The target is a bacterial toxin, or possibly one domain of it. The site combines its N-terminal tail and strand with neighbouring helices, where hydrophobic side chains lie among charged and polar ones.

Target sequence: MAGYNLSSKAAADLESIYEYTILQFGLEQARGYLFGLHERFQALAAHPTQGRRADELAPGLRRVEYQSHIVFYISMDNGIRIVRVLHQRMDVTRHL

The binder is a 125-residue nanobody, starting from: EVQLVESGGGVVQPGRSLRLSCAASGFTLAIYDMHWVRQAPGKGLEWIGNIRMGGTTNYNPSLKSLVTISRDDSTNTLYLQMNSLRAEDTAIYYCARGSNHSPHGPPDLDDLDSWGKGTLVTVSS

In silico complex, binder last:
């Protein structure tokens, strides 16, 4: 069964997103955002090639948008590894 | 710095209910798949269930009607509610953190990267 794994940087990205969303919109909104990200990660794990290639940033890297963020991931033997989750306004080259 | 501390174990009579707690520190529970696993005396580890980053729960089919897993994100605490306890439920109960998010079914227990010390539940008359 295909699943997903979070890199340590991706986990930190998610913690920052969660904390920010709580402060700005409250706990319910933050939980909903994590639910949506979880659903997107599961979908990517089931169909790893649906994201746009981003090999120019790192070998094997792919990307998809989710609301105001970009999810960067790579394929693994049994799913995907989430490499980063960055805000779409961030300079990707500074953060990858 | 990642720590999981279970509590709420003890001696309970058959037929009663018990809620176990798992206090997490050093990480945000809501980001990870969190698991409950138990080990009866002289037996191997048995996966009870999990609660996933998205809040969805999955249970061992043999225990599904007897247990409920929840979490309180404001206190970073995981819970296991157990009902209609029987002598066969006597075990050490562990909470554990998973970095791999499987769509369903029990995880490979070797992939659980942080474990609590466990809390003993004894179901006895």
């Amino acid at each position: 069964m295909a699943g997903y794994n979070l890199s340590s940087k991706a986990a930190a990205d998610l913690e920052s997103i969660y904390e920010y969303t709580i402060l700005q919109f409250g706990l319910e909104q933050a939980r909903g955002y994590l639910f949506g990200l979880h659903e997107r990660f599961q979908a990517l794990a089931a169909h790893p090639t649906q994201g746009r290639r981003a090999d120019e940033l790192a070998p094997g890297l792919r990307r998809v948008e989710y609301q105001s963020h970009i999810v960067f991931y790579i394929s693994m033997d049994n799913g995907i590894r989430i490499v980063r989750v960055l805000h779409q306004r961030m300079d990707v080259t500074r953060h990858l | 710095e990642v720590q999981l501390v279970e509590s709420g174990g003890g001696v309970v009579q058959p037929g009663r209910s018990l809620r176990l707690s798992c206090a997490a520190s050093g990480f945000t529970l809501a980001i990870y798949d969190m698991h409950w696993v138990r080990q009866a005396p002289g037996k191997g580890l048995e996966w009870i269930g999990n609660i996933r980053m998205g809040g969805t729960t999955n249970y061992n089919p043999s225990l599904k009607s007897l247990v409920t897993i929840s979490r309180d994100d404001s206190t970073n605490t995981l819970y296991l509610q157990m009902n209609s306890l029987r002598a066969e439920d006597t075990a050490i109960y562990y909470c554990a953190r998973g970095s791999n998010h499987s769509p369903h079914g029990p995880p490979d227990l070797d992939d659980l990267d942080s474990w609590g010390k466990g809390t003993l539940v004894t179901v006895s008359s």

All structures and binding outcomes here come from computational prediction, not from measurement. Residues are numbered sequentially along each chain, without an antibody numbering scheme. Each mutant is compared with the baseline, meaning the best design so far.

At the start, the binder's CDR1 and CDR2 loops rest on the helices, while CDR3 follows the N-terminal strand. Framework Asp73 forms a salt bridge with target Arg31.

## Mutant 1: position 27

With aspartate in place of Phe27 in CDR1, the interface is predicted to become weaker. The phenylalanine only grazes target Glu15. Aspartate puts a negative charge near that carboxylate, so repulsion may contribute. Phe27 stays.

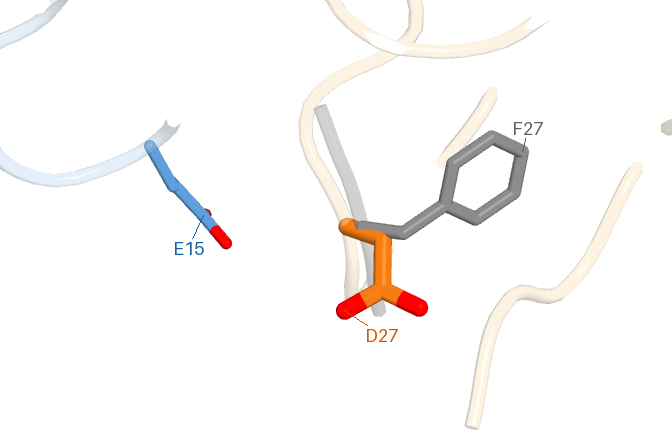
Aspartate (orange) in place of Phe27 (gray), with target Glu15 (blue). Only one of the repeated predictions is pictured each time, with dashes for its possible hydrogen bonds; some don't hold up in repeat predictions, and the text doesn't count them.

## Mutant 2: position 27

The mutant with lysine in place of Phe27 is also expected to bind more weakly than the baseline. Lysine gains no salt bridge to target Glu15, and binder Pro103 loses contact with target Ala2. Since both charges fare worse, the shared cost may be losing the aromatic ring, which could support the loop's shape.

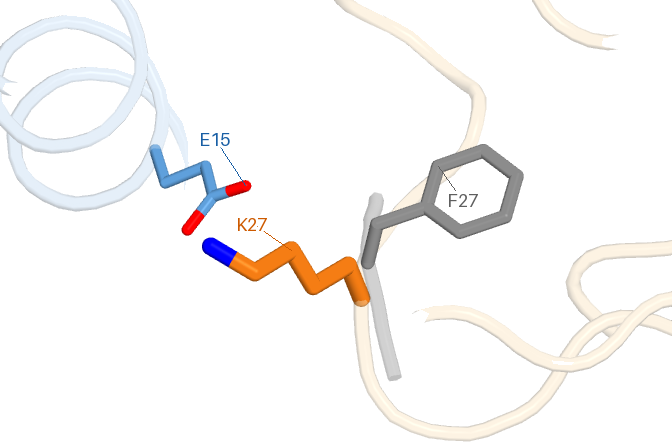
Lysine in place of Phe27, with target Glu15.

## Mutant 3: positions 31 and 52

The model estimates that valine in place of Ile31, together with glutamine in place of Arg52, boosts binding. In CDR1, the smaller valine still meets target Leu14, Glu15 and Leu34. In CDR2, the neutral glutamine lies against target His38, as arginine does.

Binder Thr28 gains a backbone hydrogen bond to target Glu15, perhaps because CDR1 settles more comfortably. This mutant cannot separate the two edits, and both enter the baseline.

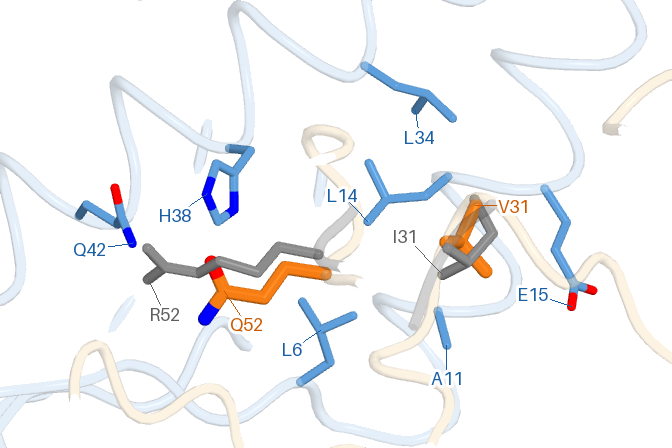
Valine in place of Ile31 and glutamine in place of Arg52, with target residues including Leu14, Glu15, Leu34 and His38.

## Mutant 4: position 53

With phenylalanine in place of Met53 in CDR2, the modelled interface becomes weaker. Methionine sits in a largely hydrophobic patch formed by target Leu14, Leu34, His38 and Phe41. The ring keeps these partners and adds target Tyr4 and Leu37, so lost contacts do not explain the result. A flexible chain may simply fit better than a rigid ring.

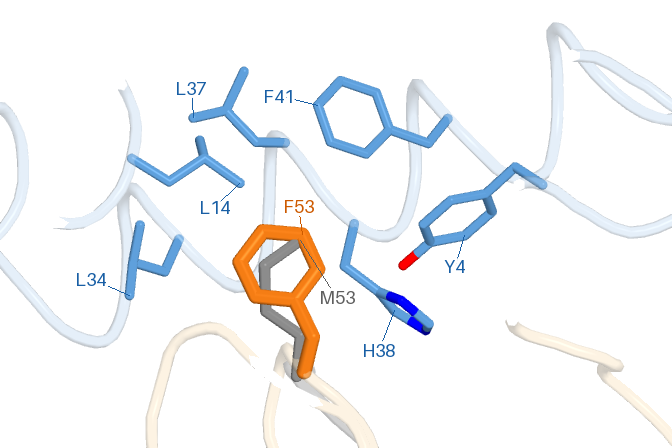
Phenylalanine in place of Met53, with target Tyr4, Leu14, Leu34, Leu37, His38 and Phe41.

## Mutant 5: position 104

Built with glycine in place of His104 in CDR3, this mutant is predicted to be neither stronger nor weaker. Histidine leans on target Met1, whereas glycine has no lasting partner, which suggests that this contact is worth little. The baseline keeps His104.

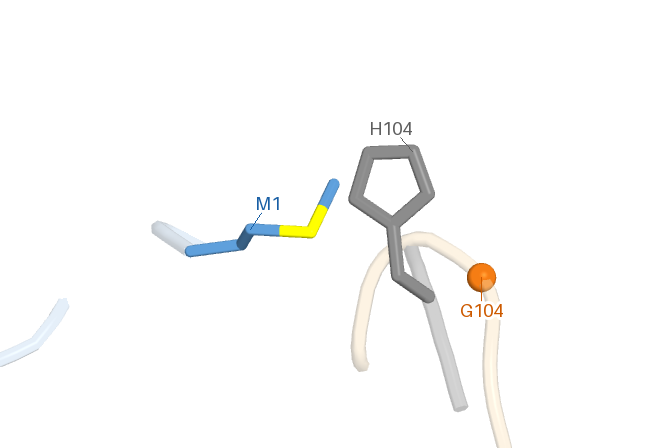
Glycine in place of His104, with target Met1.

## Mutant 6: position 53

By the model's estimate, tyrosine in place of Met53 sharply diminishes binding. Tyrosine retains methionine's partners, reaches target Tyr4 and hydrogen-bonds to the backbone of target Leu34, but binder Gln52 loses contact with target His38. As with phenylalanine, the ring may fit poorly, and burying a hydroxyl could cost more than the new bond repays.

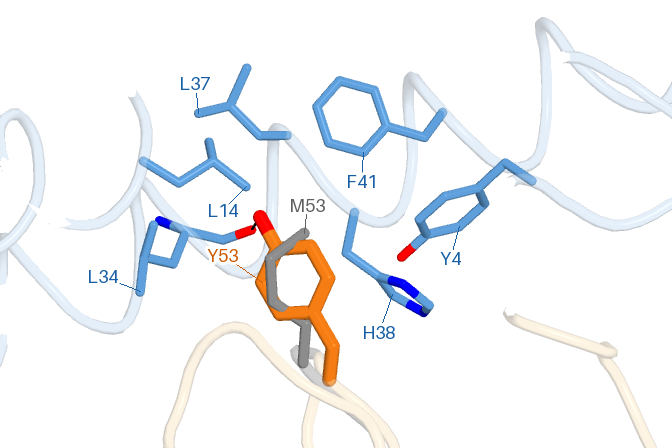
Tyrosine in place of Met53, with target residues including Tyr4, Leu34 and His38.

## Mutant 7: position 99

With leucine in place of Ser99 in CDR3, the interface is predicted to grow stronger. Both residues make a backbone-to-backbone hydrogen bond with target Leu6, but leucine also nestles against that hydrophobic residue.

Elsewhere, binder Tyr32 gains packing and a hydrogen bond with target Glu15, and binder Met53 reaches target Leu37. The benefit may therefore be spread across the loops. Leu99 joins the baseline.

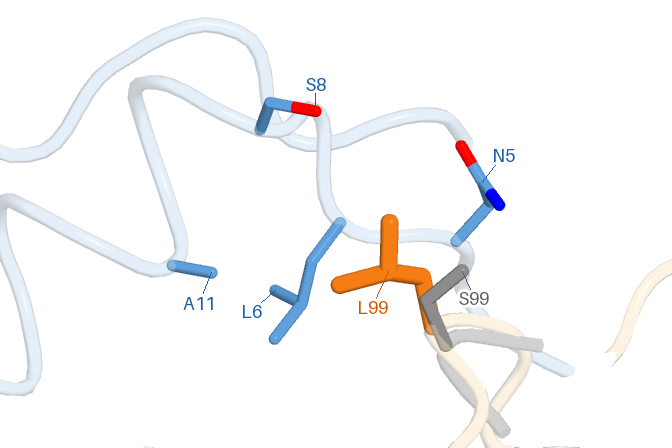
Leucine in place of Ser99, with target Asn5, Leu6, Ser8 and Ala11.

## Mutant 8: position 31

The mutant carrying arginine in place of Val31 is computed to be a far weaker binder. Valine fits against target Ala11, Leu14 and Glu15. With arginine, the binder cannot be placed reliably, so its contacts are unknown. A long, charged side chain probably lacks room here, even with a glutamate nearby.

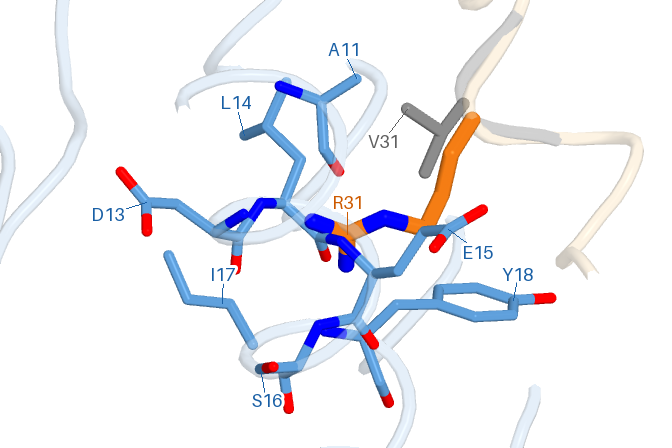
Arginine in place of Val31, overlaid on the baseline's pose, with target residues including Ala11, Leu14, Glu15 and Tyr18.

## Mutant 9: positions 32 and 103

The model estimates that lysine in place of Tyr32, combined with glutamine in place of Pro103, greatly reduces binding. In CDR1, tyrosine covers target Ala11 and Glu15 and hydrogen-bonds to the latter, while lysine merely brushes Ala11. In CDR3, glutamine gives up proline's contacts with target Met1 and Ala2.

Binder Val31 and Met53 also lose some packing. New hydrogen bonds from binder Asp73 to target Tyr18 and from binder Ser102 to target Gln42 apparently fail to compensate. The loss cannot be assigned to either edit alone, and neither is kept.

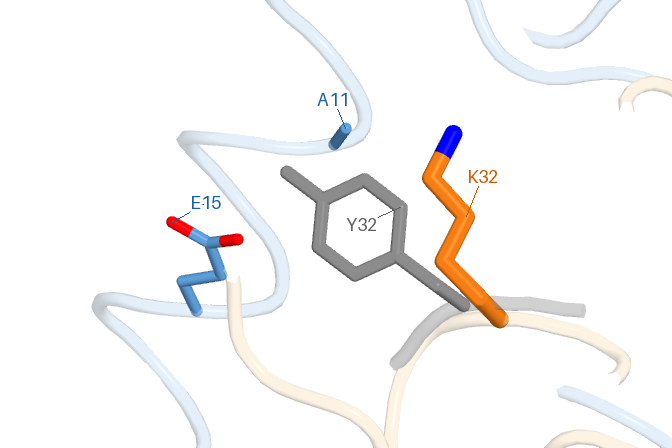
Lysine in place of Tyr32, with target Ala11 and Glu15.

## Mutant 10: position 103

With serine in place of Pro103, predicted interface strength stays about the same. Proline's packing against target Met1 and Ala2 fades to a light touch, while binder Val31 picks up target Leu34. Again, the target's N-terminal tip seems to matter little. The baseline is unchanged.

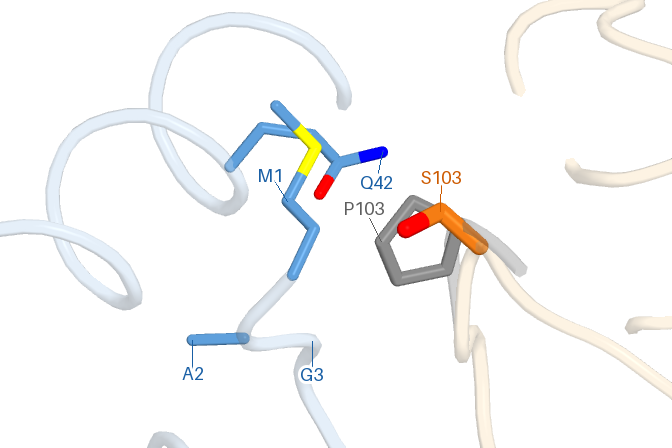
Serine in place of Pro103, with target Met1, Ala2, Gly3 and Gln42.

## Mutant 11: position 31

Putting phenylalanine in place of Val31 gives a much weaker predicted binder. The ring keeps target Leu14 and Glu15 but trades Ala11 for Tyr18 and Leu34. Binder Thr28 loses target Tyr18 and exchanges its backbone hydrogen bond to Glu15 for a side-chain one, while binder Tyr32 loses target Ala11. The extra bulk seems to disturb how CDR1 sits.

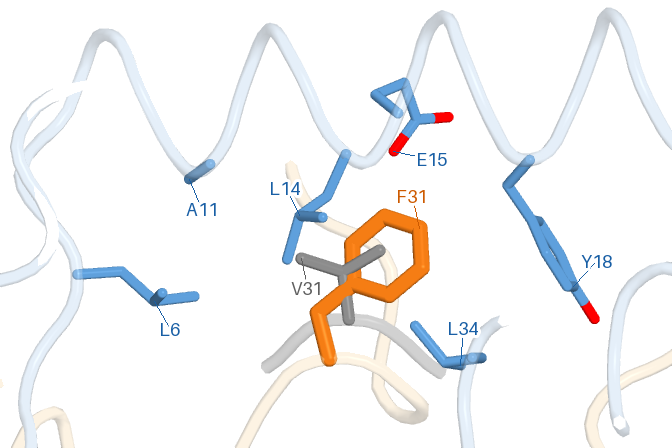
Phenylalanine in place of Val31, with target residues including Ala11, Leu14, Glu15, Tyr18 and Leu34.

## Mutant 12: position 30

In the model, valine in place of Ala30 improves binding. Both residues rest on target Tyr18, and valine plausibly offers that ring more nonpolar surface. Other changes are mixed: binder His104 gains a hydrogen bond to the backbone of target Met1, binder Met53 loses target Leu37, and framework Arg71 approaches the similarly charged target Arg31. Val30 is carried forward.

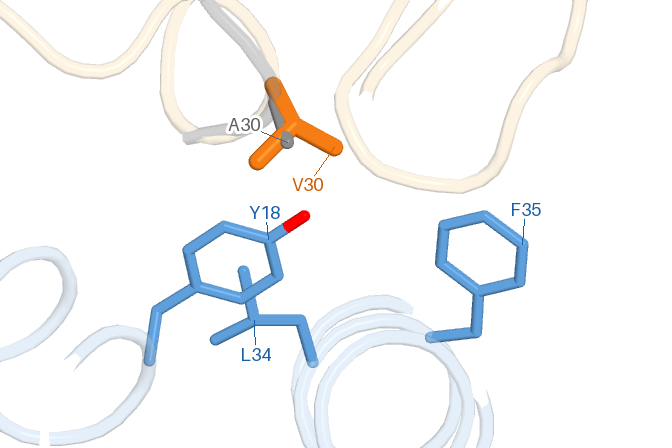
Valine in place of Ala30, with target Tyr18, Leu34 and Phe35.

## Mutant 13: position 102

With histidine in place of Ser102 in CDR3, the interface is expected to be about as strong as before. Serine only skims target Gly3, and histidine finds no consistent partner. The hydrogen bond from binder His104 to target Met1 disappears at no evident cost. Ser102 stays.

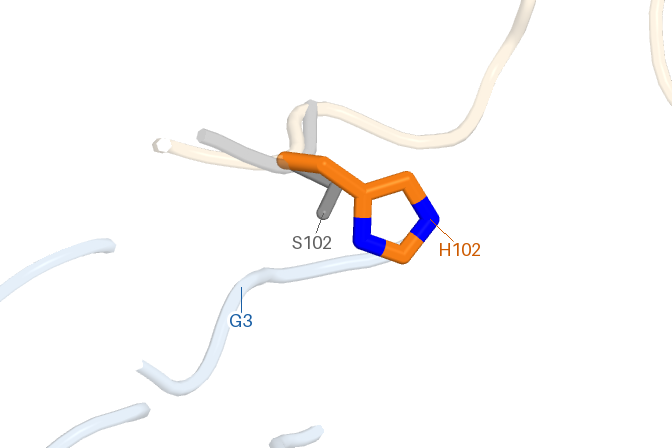
Histidine in place of Ser102, with target Gly3.

## Mutant 14: position 104

Made from the current baseline, the mutant with glycine in place of His104 is modelled as a comparable binder. It loses both packing and the hydrogen bond with target Met1, and binder Arg71 is no longer close to target Arg31. These changes could offset each other, although mutant 5 already suggests that the histidine is dispensable. The edit is not adopted.

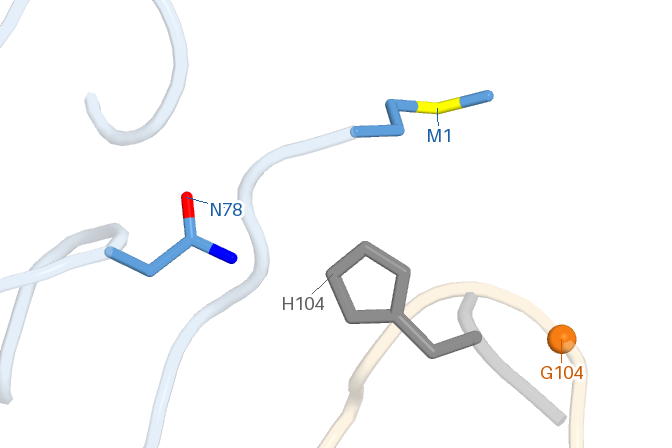
Glycine in place of His104, with target Met1 and Asn78.

## Mutant 15: positions 31 and 104

The model estimates that isoleucine in place of Val31, along with glycine in place of His104, diminishes binding. Isoleucine keeps target Leu14 and Glu15 but loses Ala11, and binder Tyr32 loses its packing against Glu15. Glycine again releases target Met1. Because the glycine edit alone is neutral on this baseline, isoleucine's extra carbon is the likelier cause. Neither edit is kept.

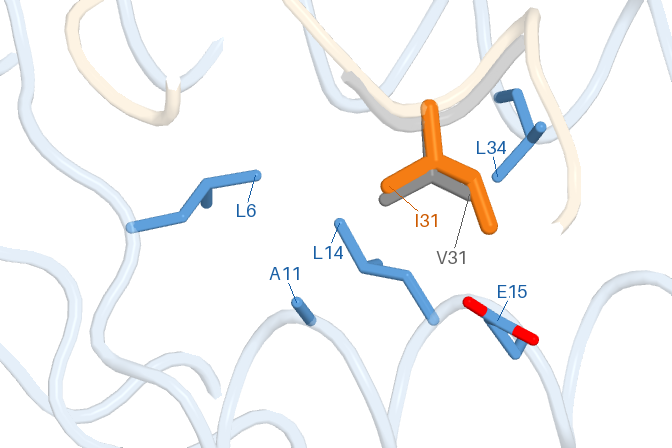
Isoleucine in place of Val31, with target Leu6, Ala11, Leu14, Glu15 and Leu34.

## Mutant 16: position 32

With threonine in place of Tyr32, the computed interface becomes far weaker. Threonine just grazes target Leu6, giving up tyrosine's contacts with Ala11 and Glu15, including the hydrogen bond. Binder Val31 also loses target Ala11, and binder Leu99 stops packing against target Leu6.

New contacts, such as binder His101 against target His38, do not rescue the mutant. Tyrosine probably both grips the helix and helps position its neighbours.

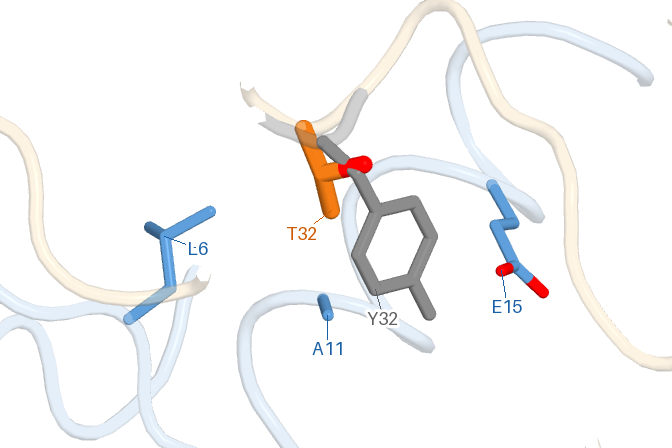
Threonine in place of Tyr32, with target Leu6, Ala11 and Glu15.

## Mutant 17: position 99

The mutant with methionine in place of Leu99 is predicted to bind about as well as the baseline. It preserves both the backbone hydrogen bond and the packing with target Leu6, so either hydrophobic chain seems adequate. Leu99 stays.

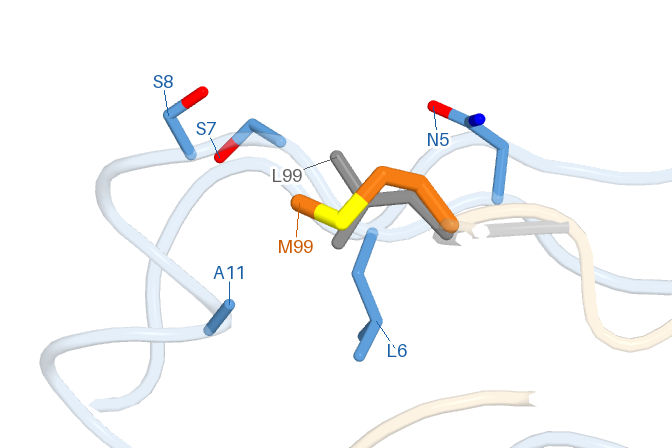
Methionine in place of Leu99, with target Asn5, Leu6, Ser7, Ser8 and Ala11.

## What the predictions favor

The best design overall is: EVQLVESGGGVVQPGRSLRLSCAASGFTLVVYDMHWVRQAPGKGLEWIGNIQMGGTTNYNPSLKSLVTISRDDSTNTLYLQMNSLRAEDTAIYYCARGLNHSPHGPPDLDDLDSWGKGTLVTVSS

It carries valine in place of Ala30, valine in place of Ile31, glutamine in place of Arg52 and leucine in place of Ser99. Its predicted binding is far better than the starting design's, and its interface is modelled with confidence.

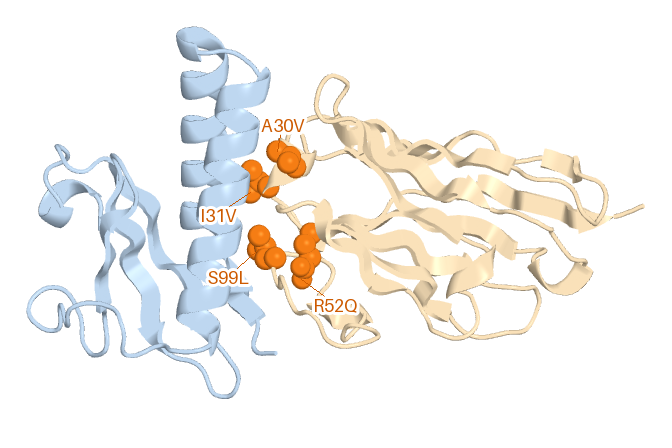
The whole final complex, with the target pale blue, the binder pale orange and the side chains that differ from the start as orange spheres.

Against the helices, the predictions favor a closely fitted CDR1: valine at 30 on target Tyr18, a compact valine at 31 against target Ala11, Leu14 and Glu15, and tyrosine at 32, which joins binder Thr28 in hydrogen-bonding to Glu15. In CDR2, they favor flexible methionine at 53 for the hydrophobic patch. Binder Gln52 on target His38 and the salt bridge from binder Asp73 complete this face, though neither is tested alone.

Along the strand, the favored design pairs the backbone of binder residues 99 and 101 with target Leu6 and Tyr4, with leucine or methionine at 99 adding hydrophobic contact. Binder positions 102 to 104 tolerate the single edits tried.

The predictions argue against a charge in place of Phe27, side chains larger than valine at 31, removing the tyrosine at 32 and aromatic rings at 53, even when a replacement touches more of the target.